The target is an FMN-binding domain protein from Methylovorus, or possibly one domain of it. Its binding site combines strand, loop and helical surfaces, with hydrophobic side chains lying among charged ones.

Target sequence: MSSNRLPLALFGVCLVASQSSYAEVFFTAETVQKALYPHASRFEAKNLSLTPEQIKKIEDSSPTSTPIPTHLFEVFEGDRHVGYLVIDKVLGRHEFITYAVALNLAGEVQGIEVMEYLESYGQQIRNEKWRAQFTGKKKTDAIKLNGDIQNIAGATLSCKHITEGIRRMLMLYDVAIRKT

The starting design, a helical minibinder of 72 residues: MKLTKEEMVAEYRRQREEYERLAAESGRITESAAMYHAWLSRKFERGLVDDDEEEVREALAYRRELLRSLRQ

A model of the two together, with the target as the first chain:
Amino acid sequence: MSSNRLPLALFGVCLVASQSSYAEVFFTAETVQKALYPHASRFEAKNLSLTPEQIKKIEDSSPTSTPIPTHLFEVFEGDRHVGYLVIDKVLGRHEFITYAVALNLAGEVQGIEVMEYLESYGQQIRNEKWRAQFTGKKKTDAIKLNGDIQNIAGATLSCKHITEGIRRMLMLYDVAIRKT
Amino acid sequence: MKLTKEEMVAEYRRQREEYERLAAESGRITESAAMYHAWLSRKFERGLVDDDEEEVREALAYRRELLRSLRQ
């Protein structure tokens, strides 16, 4: 019996938190960690201290205007550091979208997930096929809507702003996360 | 009615003053309203309006209504 009207993509995660009558929450930080890194054993929280030069480089890389996230997780399989997870917010049309991006140690996107979406339209960006377009992207890729990232009609602002946000997160990696 | 760029700058400045006054008076500015303020402020203060003039125009119209609802 598969005629349930619940979002099937999130069958194992409850759509609505009991206290969150004002938002659709698809993932918490804990559940998004497991979704993006199913084999990880440990997530270690880190805070970034950005210099004015680093902030300028990040801000110049993308028109994204939301605050730069400075909290991230280092991801481990046993004692082996395998990647990073950053939670970011971008504007949709009128409300904000919370999303997570997984980066490997080389700064390549391993996946993204939409964690919280507060609007009635534009949720098509949660579609697995659309999100998969970011997998393998690096700072040297264009990462541009209607270029190397296909749009979804009816969700253009959400697509545009997530795409811009990912570009910004790759610059954050390059200037502040990456070990040289 | 479609705002010109000059009218958008004037409207942004008026909205910034209104937001700052509400924040100082009430202390009840929501996180969403504060983030929206920061987003719009960066577009104007960093010269990013020209990147998507229509998006910014729509945002100003929406924020005008949002600020009015906070005022009651």

The binder's second helix lays M35, Y36 and W39 on a target patch that includes L91 and F96, while its third helix meets target R93, H94, L157, K160 and H161. All structures and outcomes here are computed, and none has been measured.

## Trial 1

The variant with L48E, E58D and Y62W shows essentially no change in predicted affinity. The shorter D58 keeps the salt bridge to target R93, and W62 rests on target H94 as tyrosine did. Position 48 only grazes the target either way. Preserving charge and aromatic character seems to preserve these contacts, and the start remains the working design.

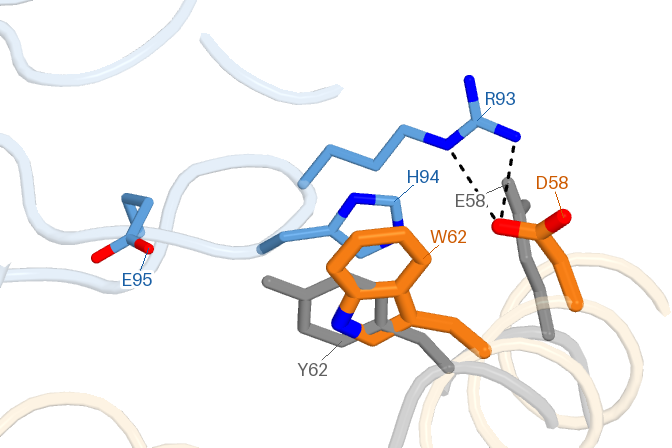
E58D and Y62W near target R93, H94 and E95, with old side chains gray, new ones orange and target residues blue. Only one of the repeated predictions is pictured each time, with dashes for its possible hydrogen bonds; some don't hold up in repeat predictions, and the text doesn't count them.

## Trial 2

With R42L and E58K, modelled binding weakens. No reliable pose emerges, so explanations rest on the earlier contacts. Leucine cannot reproduce R42's salt bridge to target E59 or its hydrogen bond to the target S65 backbone, and K58 would face target R93 with a like charge. Either could be responsible.

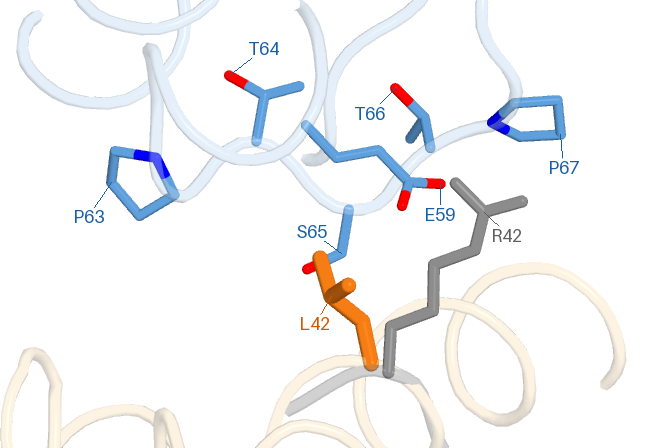
R42L laid onto the earlier pose, near target E59, P63 and S65.

## Trial 3

Following Y36F and R46M, predicted binding is reduced, and the binder's placement becomes uncertain. Y36 lay against target L91, H94 and F96; phenylalanine keeps the ring but lacks the hydroxyl. M46 gives up a salt bridge to target D60. The two effects cannot be separated.

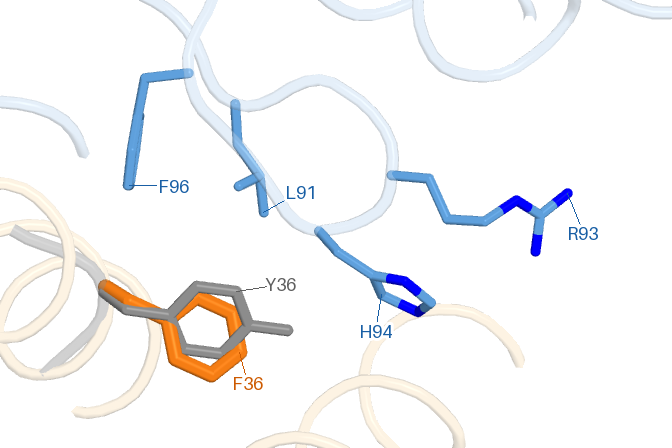
Y36F laid onto the earlier pose, near target L91, H94 and F96.

## Trial 4

Relative to the working design, R46Y, L48R and D51L make a poorer predicted binder, with no dependable pose. The bridge to target D60 is again removed, but L48 hardly touched the target and D51 had no steady contact. Swapping charged and hydrophobic residues in this binder loop might instead disturb its shape.

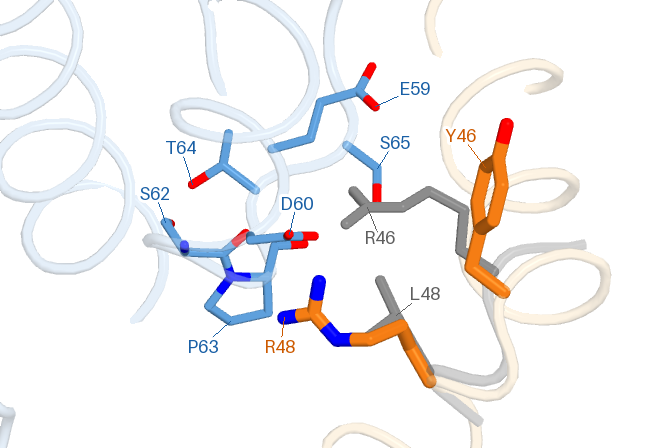
R46Y and L48R laid onto the earlier pose, near target D60, P63 and S65.

## Trial 5

Y36L with E58Q brings a loss in computed affinity and leaves the complex poorly defined. Leucine offers target L91, H94 and F96 less flat surface than an aromatic ring does. Glutamine matches glutamate in size but lacks the charge that paired with target R93. Both losses are plausible causes.

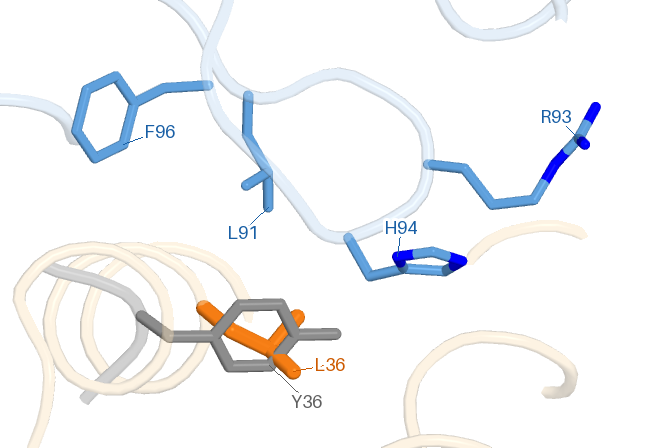
Y36L near target L91, R93, H94 and F96.

## Trial 6

For R42L, K43I and D51L, the prediction is weaker binding, without a settled pose. R42 and K43 donated hydrogen bonds to the target backbone at S65 and P63, respectively. Exposed loop carbonyls suit such donors, and hydrocarbon side chains cannot stand in for them, which may explain the decline.

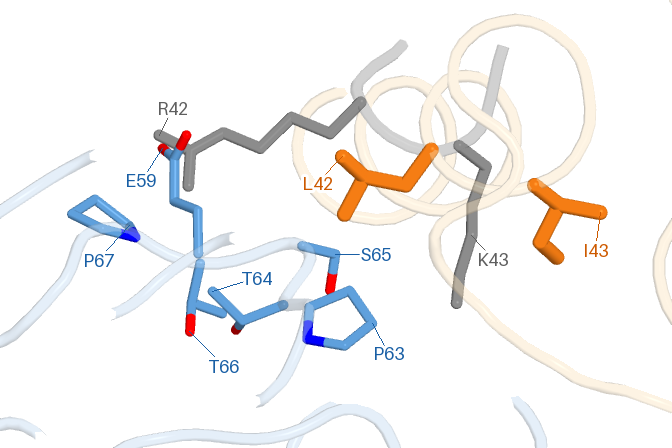
R42L and K43I near target E59, P63, T64 and S65.

## Trial 7

After S32V, D51E and Y62H, expected binding is reduced and no convincing pose remains. Valine replaces a serine that hydrogen-bonded to target E95, adding branched bulk that may fit poorly. Histidine offers target H94 a smaller, more polar ring than tyrosine. The contacts say nothing about position 51.

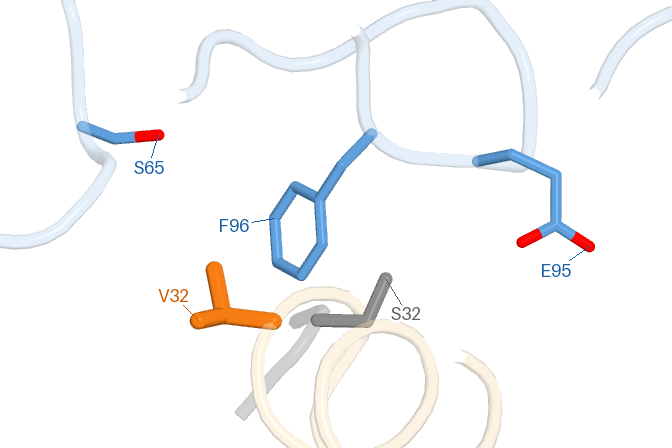
S32V near target S65, E95 and F96.

## Trial 8

R16K, W39Y and R46Q together make a better predicted binder, which becomes the working design. Y39 keeps tryptophan's packing on target S65 and L91. Q46 loses the bridge to target D60 and only brushes target E59, so that bridge appears dispensable. Position 16 has no steady target contact before or after.

Elsewhere, binder Y36 gains a hydrogen bond to the target H94 backbone, and binder M35 and A38 reach target T66 and P67. The smaller ring at 39 may let the helix settle differently, though no change is tested alone.

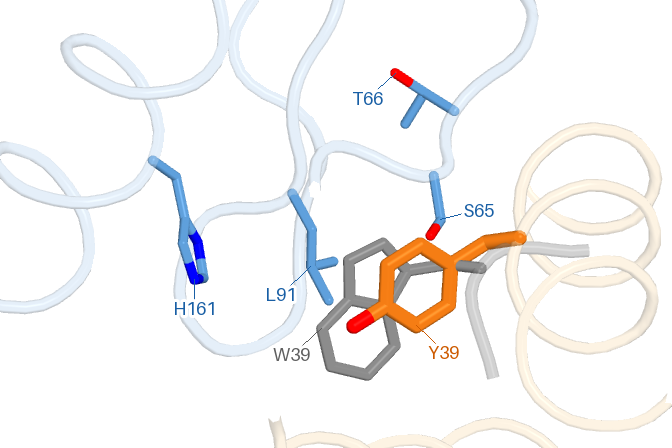
W39Y near target S65, T66, L91 and H161.

## Trial 9

The variant with Y36E, Y39S and D52L suffers a large loss in predicted affinity and cannot be placed reliably. Both rings that covered target L91 are gone, one replaced by a charge ill suited to a hydrophobic patch. L52 also forfeits the salt bridge to target K160. These losses probably compound.

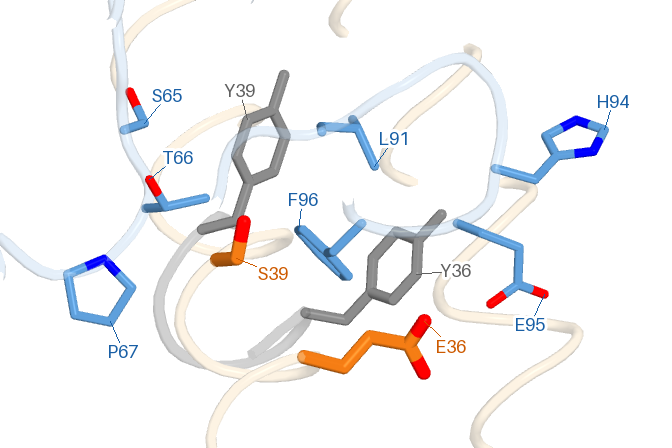
Y36E and Y39S laid onto the earlier pose, near target S65, L91, H94 and F96.

## Trial 10

With Y36W and Y62R, modelled binding is greatly weakened and the pose is unresolved. Tryptophan must fit where Y36 packed on target L91 and F96, and may be crowded there. R62 replaces a ring that lay on target H94 and hydrogen-bonded to target E95, and could bring positive charge near target R93.

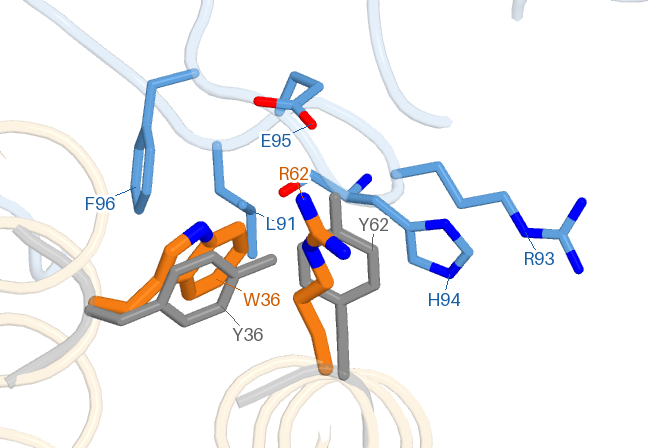
Y36W and Y62R laid onto the earlier pose, near target L91, R93, H94 and E95.

## Trial 11

Following S32A and Y36W, predicted binding is sharply reduced, again with no trustworthy pose. In the working design S32 only skims target F96, so alanine removes little contact. Suspicion falls on the larger ring at 36, at least among these neighbors.

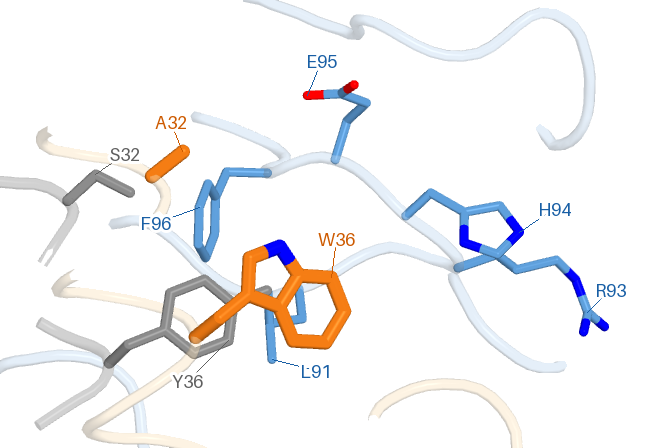
Y36W and S32A near target L91, H94, E95 and F96.

## Trial 12

Relative to the working design, M35A with Y36W makes a better predicted binder, and both changes are carried forward. M35 spread across target T66, P67, K89 and F96, whereas A35 sits on target L91 and F96. W36 retains packing on target L91 and the hydrogen bond to the target H94 backbone, and trades packing on F96 for R93 and H94. Binder E31 now also lies against F96.

Tryptophan fared badly in both variants that kept M35. A reasonable inference is that shrinking its neighbor lets the helix reseat and accommodate the larger ring.

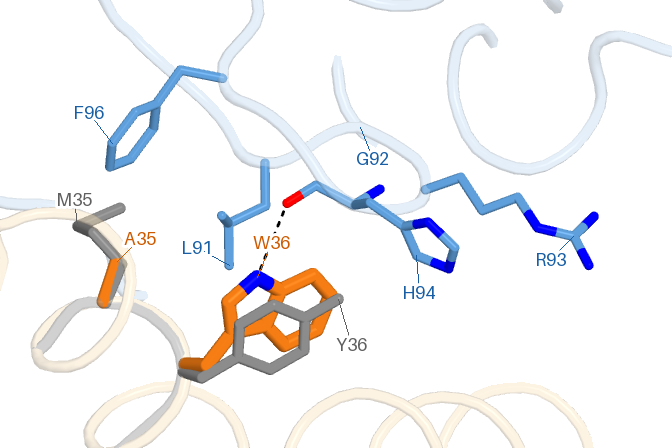
Y36W and M35A near target L91, R93, H94 and F96, with the old binder laid onto the new pose.

## Trial 13

R42S with Y62T produces a steep loss in computed affinity and no credible pose. By now R42 hydrogen-bonds to the target backbone at E59, S62 and T64 and packs on target P63; serine is too short to span that loop. T62 also removes the ring lying on target H94. Either loss may matter.

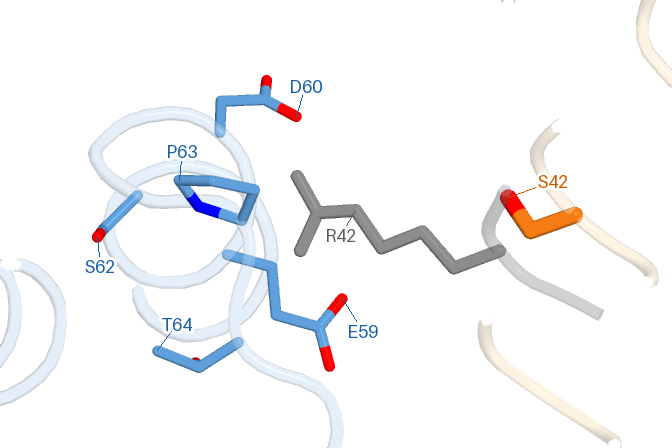
R42S near target E59, S62, P63 and T64.

## Trial 14

For E31D and Y39V, the prediction is much weaker binding, with the placement in doubt. E31 formed a salt bridge with target K89 and packed on target F96, and aspartate has less reach. Valine probably cannot cover target L91 as the Y39 ring did.

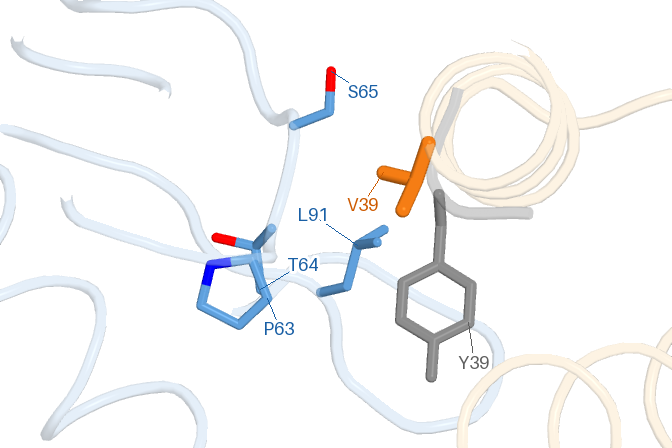
Y39V near target P63, S65 and L91.

## Trial 15

Following E31N, S32A and E55Y, predicted binding is enhanced, and all three are kept. N31 gives up the bridge to target K89 but stays on target F96. A32 packs on target H94 and F96, which serine scarcely touched. Y55 loses glutamate's bridge to target K160 but keeps a hydrogen bond to target H161, and its ring lies across target T156, L157, K160 and H161.

Binder W36 leaves target H94, reaches target L157 and hydrogen-bonds to the target R93 backbone. Broader packing may outweigh the two lost salt bridges, although the credit cannot be divided among the changes.

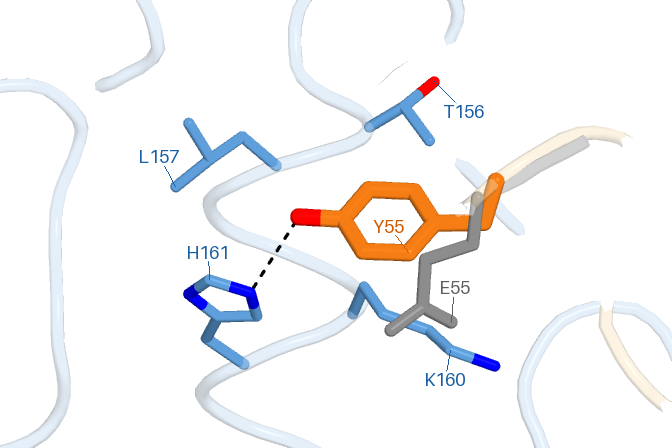
E55Y near target T156, L157, K160 and H161, with the old binder laid onto the new pose.

## What the target favors

The best design carries R16K, E31N, S32A, M35A, Y36W, W39Y, R46Q and E55Y. It is predicted to bind far better than the start, with a confidently modelled interface.

Final sequence: MKLTKEEMVAEYRRQKEEYERLAAESGRITNAAAAWHAYLSRKFEQGLVDDDEEYVREALAYRRELLRSLRQ

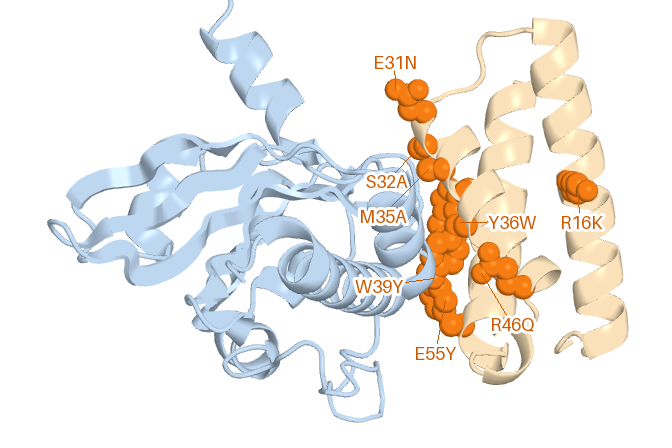
The final complex, with the target pale blue, the binder pale orange and side chains that differ from the start as orange spheres.

The predictions favor small binder residues at 32 and 35, close against target F96, beside a tryptophan at 36 that packs on target L91, L157 and H161. Binder tyrosines supply further broad contact: Y39 on target P63, H161 and E164, Y55 along the target helix from T156 to H161, and Y62 on target R93 and L157.

Around these rings, the models favor keeping long, polar side chains. Binder R42 hydrogen-bonds to the target T64 backbone, while binder K43 and D52 pair with target E164 and K160, respectively. The salt bridges from binder positions 31, 46 and 55 appear expendable.

Since every trial combines changes, the cautions are inferences. The predictions disfavor short or hydrophobic replacements for R42, nonaromatic residues at 36, 39 or 62, and tryptophan at 36 while a bulky methionine remains at 35.